Client: The target is ribosomal silencing factor RsfS: MQIRDNLNKILQFLADMKAENISYFNVEKLTNITDFMIIVSGRSETHTKALSRNLVDYCKKNKYRPKSVEGDQLGEWICIDFVDIVVHIMTPKVRDFYSIEDLWDISINKETR

The starting minibinder is: NSITKEEYEELKKKVLETLKRAKKILQESGKEKGYPEKAVISLLALMVAIAQMTIMELEKRIN

Here is the predicted structure of the unmutated complex.
Amino acid sequence: MQIRDNLNKILQFLADMKAENISYFNVEKLTNITDFMIIVSGRSETHTKALSRNLVDYCKKNKYRPKSVEGDQLGEWICIDFVDIVVHIMTPKVRDFYSIEDLWDISINKETR
Amino acid sequence: NSITKEEYEELKKKVLETLKRAKKILQESGKEKGYPEKAVISLLALMVAIAQMTIMELEKRIN
């Protein structure tokens, strides 16, 4: 219940900040790393950095501090680890390069889109 | 939409081949470009999880 509340708040905040191609996956029964993974795109490295800073600040004000934030210096791929939720913020170039869309397009187990 | 057993095996093979290529590319480029290790590990785990979910769902659709 509490994890779902945090998940929904993060998803709404990212949408409000104009993050693109927002997807999330419930992985709690599939891996030990986290319970939910969120992938979003920013339009540019500047936008991904802004998304990261604003999301982290928003979550801190709501008593949900990340364990780590990595990749925010370059901004091509930023990973925010909230322990129960991991957020990947990528430029479209990085996201397209890894072709993870091909796996998503076959999957029907996504809870968003 | 249901699928035949032959269609299931063909789609499963495609999912596994796509996962294998994606994992190799991510591991090689992540090391080359110096992306954060946690990001690479997390995305690898996600790719595996998606492939597993896809195969399980395809299996449910067999006639």

Consultant: Every structure and outcome here is a computed prediction, not a laboratory measurement.

Client: The first trial is S29->I. Binder S29 touches target F97 and hydrogen-bonds to target Y98.

Consultant: The modelled interface deteriorates. Isoleucine reaches both rings but lacks the hydroxyl, so the lost bond probably matters. The starting design remains the template, the best so far.

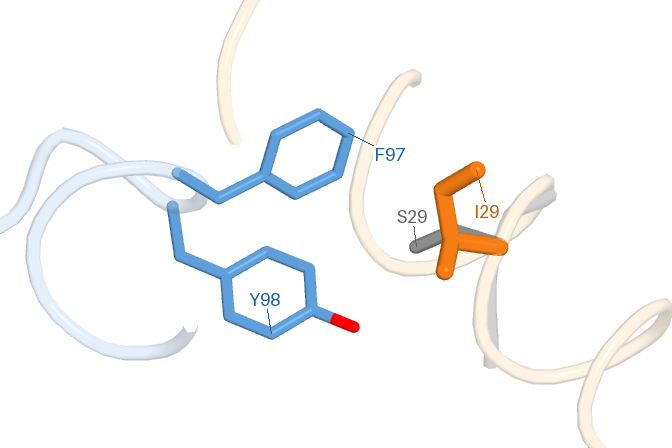
S29->I beside target F97 and Y98, with the old side chain gray, the new orange and target residues blue. In every panel, a dashed line is a polar contact in that particular model; a bond that most other predictions lack is treated as absent in the text.

Client: What about S29->G with A49->T? Binder A49 rests against target L30.

Consultant: The pair is predicted to bind worse. No reliable pose emerges, and neither replacement can be blamed separately.

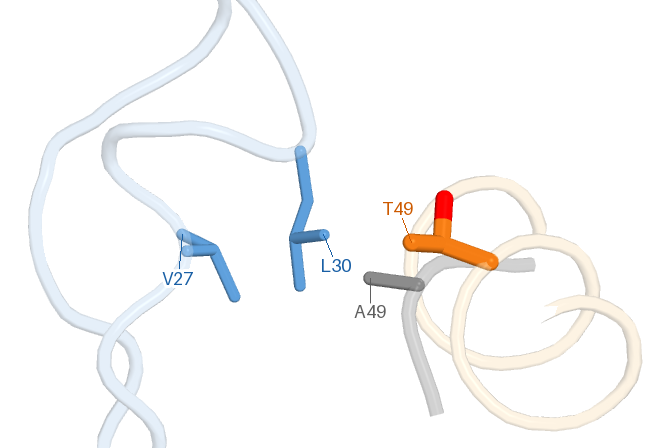
A49->T near target V27 and L30.

Client: And K38->E with L46->E? K38 forms a salt bridge with target D81, while L46 meets target F25, M37 and I39.

Consultant: The calculation strongly disfavors this, and the binder's placement becomes uncertain. Glutamate could repel D81, bury a charge in the hydrophobic patch, or both.

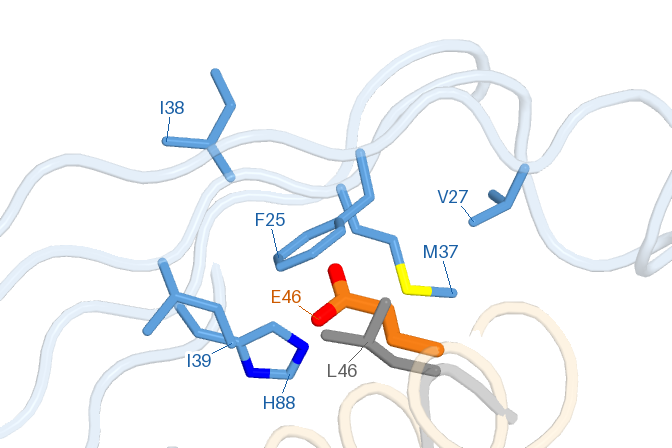
L46->E laid onto the template's pose, near target F25, M37 and I39.

Client: In the binder's loop, Y35->N with P36->E? Y35 hydrogen-bonds to target E76 and touches target W77 and Y98; P36 meets target E70.

Consultant: They are predicted to be tolerated, leaving the template unchanged. N35 keeps only W77, and E36 sits near the like-charged E70. A new backbone hydrogen bond from binder A39 to E70 may compensate.

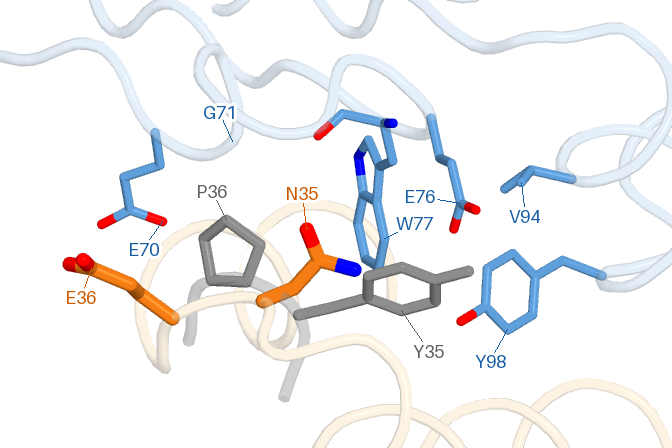
Y35->N and P36->E near target E70, E76, W77 and Y98.

Client: How about S42->G with Q52->E? S42 hydrogen-bonds to target H88, and Q52 grazes target L30.

Consultant: This is predicted to bind far more weakly, with no dependable pose. Glycine removes the hydroxyl and may loosen the helix, though the added charge could also contribute.

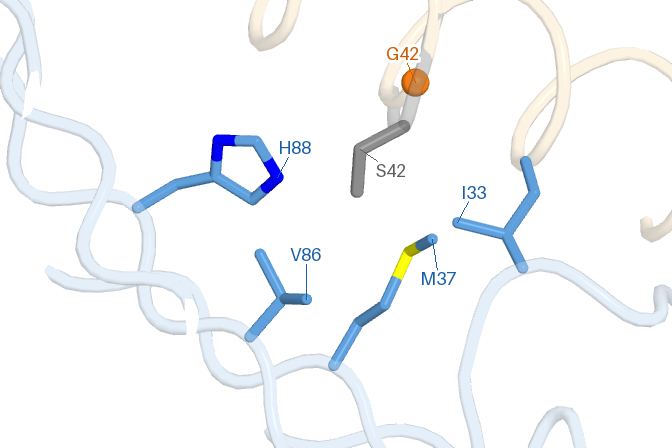
S42->G near target I33, M37, V86 and H88.

Client: What does Y35->H do, where tyrosine meets target E76, W77 and Y98?

Consultant: The modelled interface holds steady, and the template stays. Histidine keeps those partners and hydrogen-bonds to Y98, perhaps offsetting the bond that binder S29 loses.

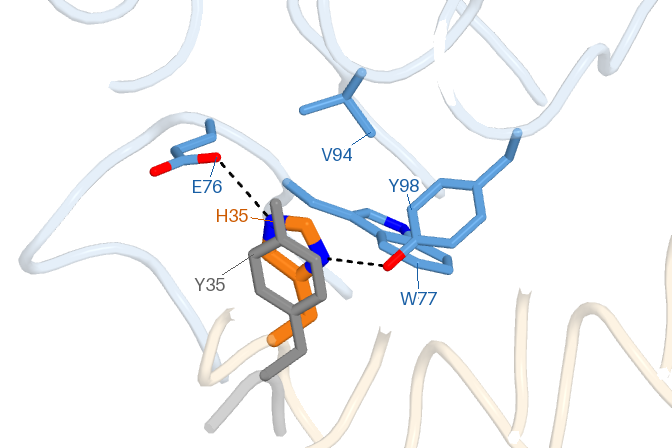
Y35->H beside target E76, W77 and Y98.

Client: And M53->Y? M53 touches target L30 and makes a backbone hydrogen bond with target N109.

Consultant: It is predicted to be damaging. Tyrosine touches target L30, I108 and N109, but the bond disappears and binder T54 and R61 lose contacts. The ring may displace this end of the helix.

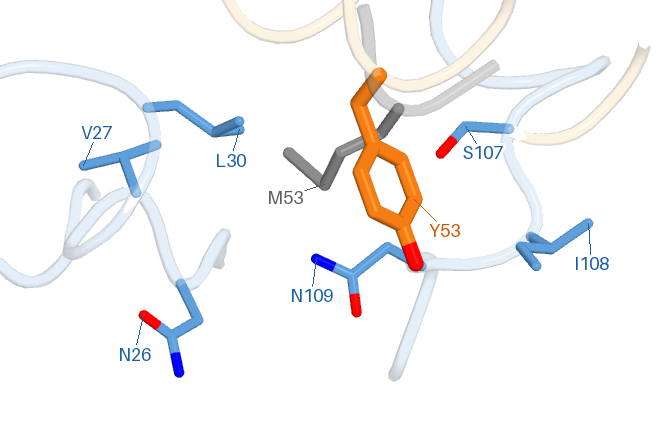
M53->Y near target L30, I108 and N109.

Client: What about E6->K, at a position with no stable target contact?

Consultant: The modelled interface improves, and this becomes the template. K6 has no stable partner either. Farther away, binder T54 and R61 gain hydrogen bonds to the target backbone at L103 and S107, while packing against target I108 is lost. The contacts don't explain how K6 would cause this.

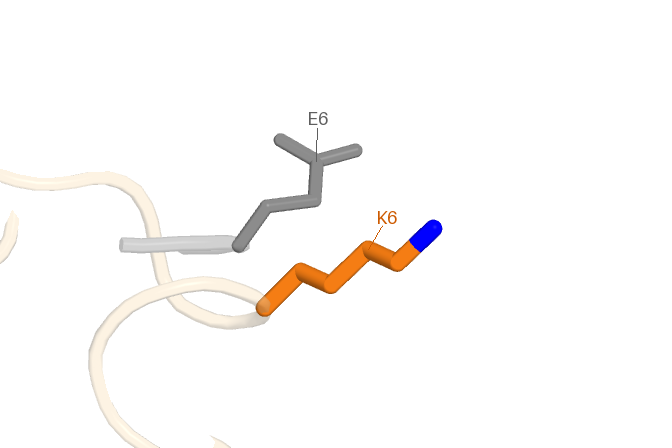
E6->K, with no target residue close enough to draw.

Client: And A22->K? A22 also lacks a stable target contact.

Consultant: It is predicted to bind much more tightly and joins K6 in the template. Lysine forms a salt bridge with target D102, lies against target D102 and L103, and hydrogen-bonds to the target backbone at Y98 and S99. Its length apparently brings a positive charge to oxygens beyond alanine's reach.

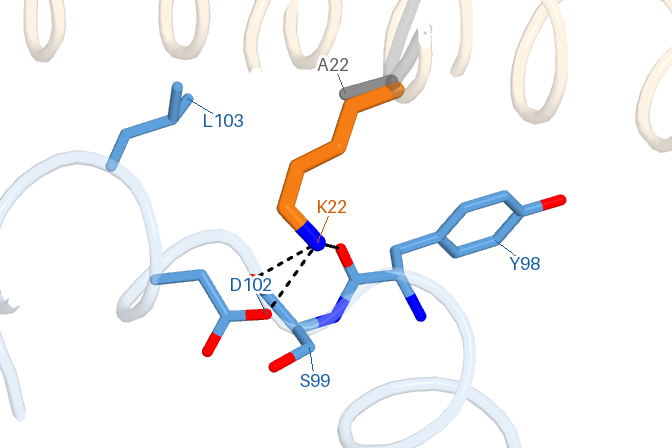
A22->K beside target Y98, S99, D102 and L103.

Client: How do Y8->F and V48->D fare? Neither original residue consistently touches the target.

Consultant: Predicted binding is about the same, so neither is kept. Both positions remain outside the interface, which probably explains the tolerance.

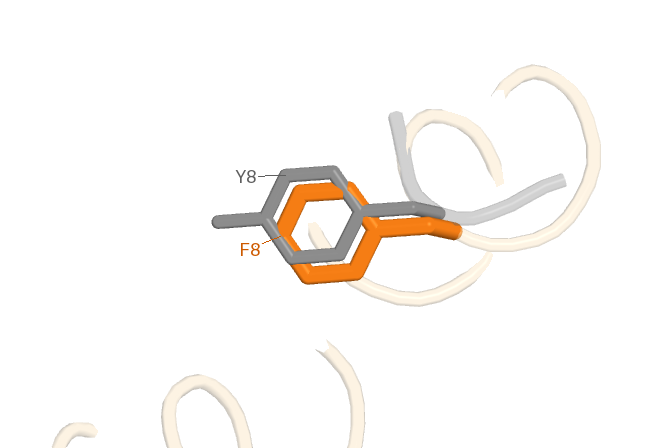
Y8->F, with no target residue close enough to draw.

Client: What of L43->V? L43 sits against target W77, M90, Y98 and I100.

Consultant: The modelled interface deteriorates sharply. Valine touches target W77, H88 and I100 but misses M90 and Y98, suggesting that it underfills this hydrophobic site.

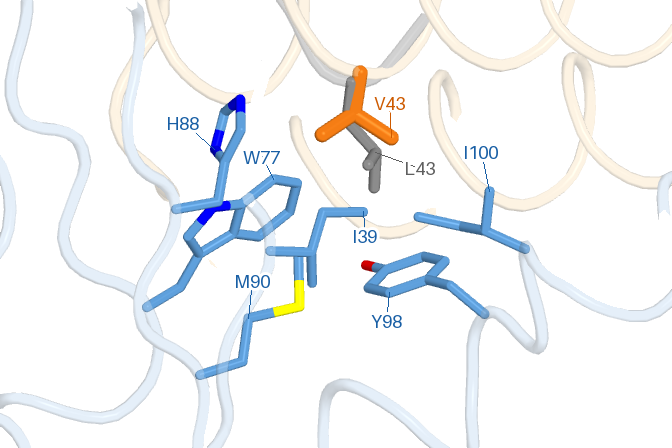
L43->V among target W77, H88, M90, Y98 and I100.

Client: And L43->F, at that same site?

Consultant: It is predicted to be tolerated, and the template keeps leucine. Phenylalanine retains leucine's partners and adds target I39 and H88. Losses elsewhere, including binder K22's bond to target Y98, may cancel the gain.

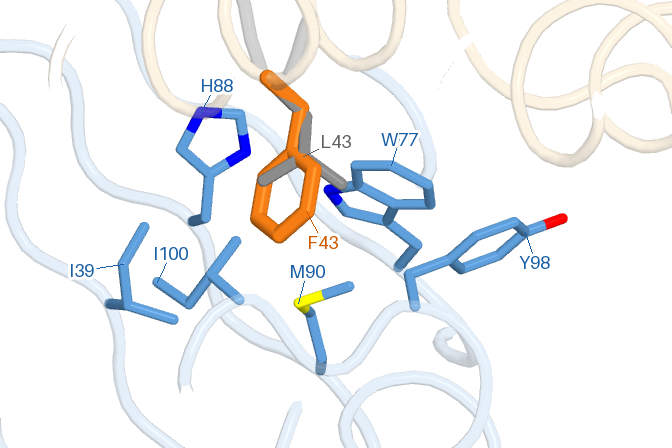
L43->F among target I39, W77, H88, M90, Y98 and I100.

Client: What about V15->I, where valine touches target I106?

Consultant: The calculation is indifferent, so valine stays. Isoleucine meets the same residue, its extra carbon apparently adding little.

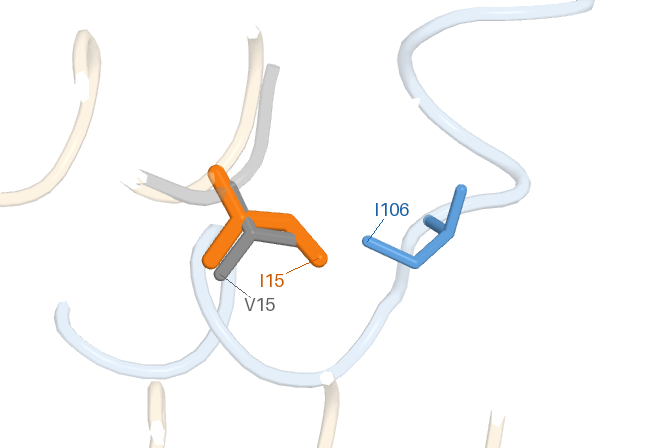
V15->I beside target I106.

Client: And S29->F, replacing the serine that touches target F97 and bonds to target Y98?

Consultant: This is predicted to be severely damaging. Phenylalanine touches only F97, and binder K22 and Y35 lose hydrogen bonds to target Y98 and E76, respectively. As with isoleucine, a bulky nonpolar group seems a poor substitute for a small hydroxyl.

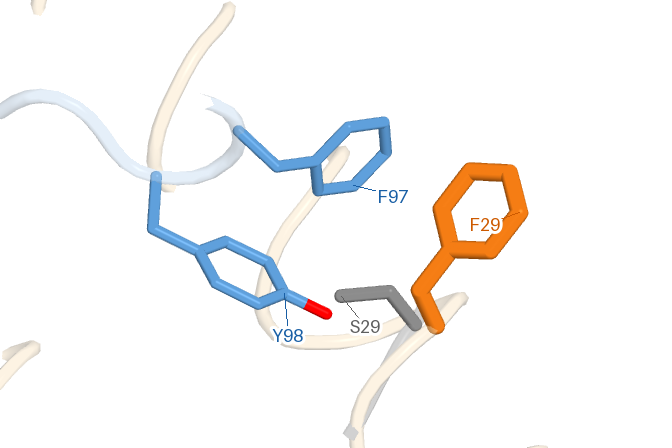
S29->F beside target F97 and Y98.

Client: How does M47->L do? M47 contacts target I100 and L103.

Consultant: Predicted binding hardly changes, and methionine stays. Leucine keeps only I100, but binder T54 now packs against L103, possibly compensating.

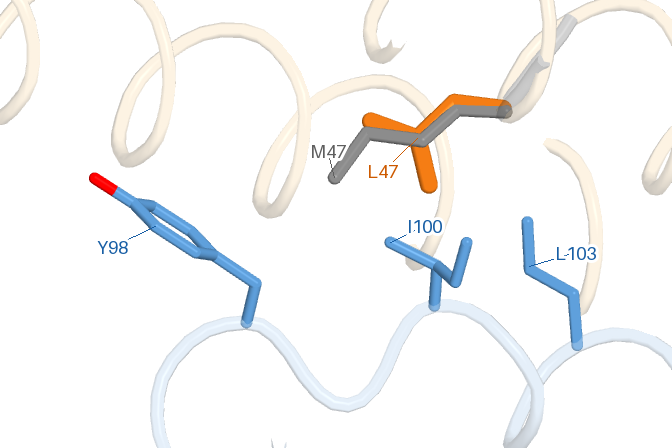
M47->L near target Y98, I100 and L103.

Client: And I3->V with R61->K? I3 has no stable target partner; in this template, R61 forms a salt bridge with target E111.

Consultant: The pair is predicted to be tolerated but is not carried forward. V3 stays out of contact and K61 merely brushes target S107, so that salt bridge looks dispensable.

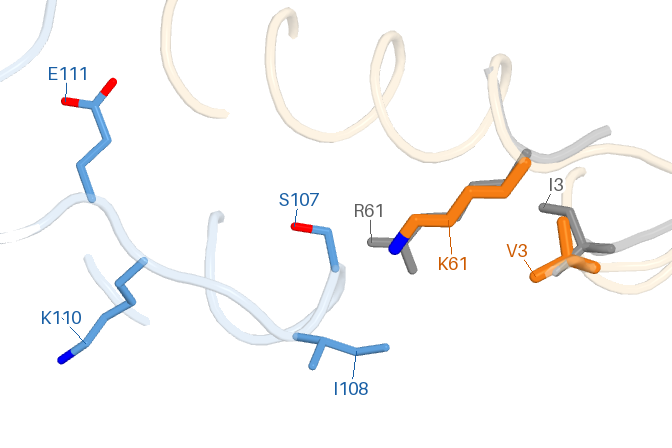
R61->K and I3->V, with target S107, I108, K110 and E111.

Client: What about I25->V? I25 leans on target F97.

Consultant: The modelled interface is about as good, and the template stands. Valine still reaches F97, which seems sufficient.

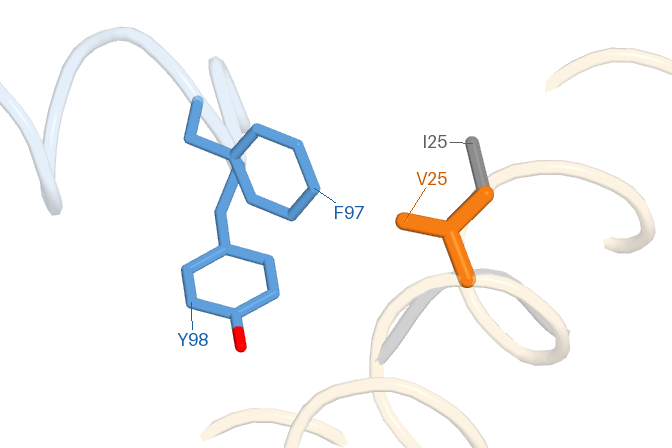
I25->V beside target F97 and Y98.

Client: And A49->R with R61->Y? A49 now touches target V27 and L30, while R61 pairs with target E111.

Consultant: This trial is predicted to bind far worse. R49 keeps those neighbors and bonds to the backbone of target N26, but binder A45 and M53 lose target I33 and L30, and Y61 finds no stable partner. Crowding by arginine is plausible, although its effect isn't isolated.

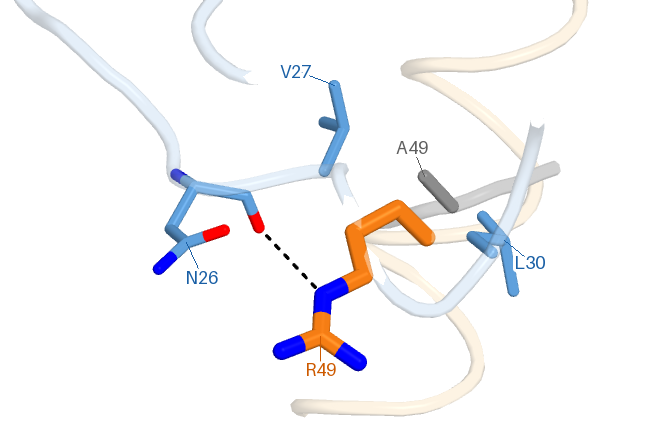
A49->R near target N26, V27 and L30.

Client: What about A39->L with L43->F? A39 touches target W77 and C79; L43 meets target W77, M90, Y98 and I100.

Consultant: The calculation favors the pair, and both enter the template. L39 keeps alanine's partners and adds target I78, while F43 trades target Y98 for H88. Since L43->F alone is neutral, the gain probably comes from fuller packing by L39, by itself or together with F43.

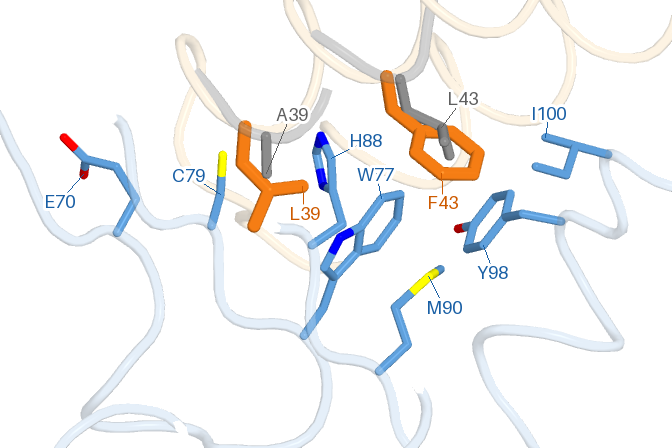
A39->L and L43->F near target W77, C79, H88, M90 and I100.

Client: Which design is best overall?

Consultant: The one carrying E6->K, A22->K, A39->L and L43->F. It has a confidently modelled interface and is predicted to bind far better than the start: NSITKKEYEELKKKVLETLKRKKKILQESGKEKGYPEKLVISFLALMVAIAQMTIMELEKRIN

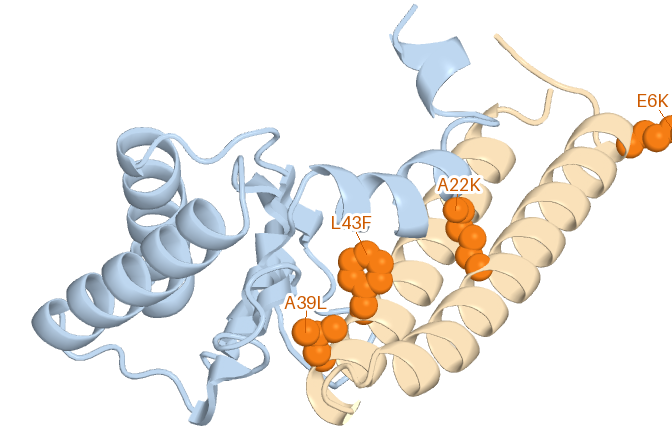
The final complex, with the target pale blue, the binder pale orange and the changed side chains as orange spheres.

Client: What does this target want from a binder?

Consultant: The predictions favor a hydrophobic face on the binder's second helix. Position 43 suits leucine or phenylalanine against target W77, M90 and I100, with L39 plus F43 the best combination tried. Binder L46 and I50 extend that face over target F25, M37, L103 and W104, although I50 is never varied.

Around it, they favor well-placed polar groups. The clearest is lysine at binder 22, reaching target D102 and the nearby backbone. Serine suits position 29 beside target Y98, and tyrosine or histidine at 35 bonds to target E76. Binder K38 and S42, facing target D81 and H88, look worth keeping, though that evidence comes from paired replacements. Binder K6 is favored for unclear reasons.

The predictions argue against shrinking binder 43 to valine, putting bulky nonpolar residues at 29, or placing tyrosine at 53. Less certainly, since these come in pairs, they disfavor acids at 38 and 46, glycine at 42 and larger side chains at 49.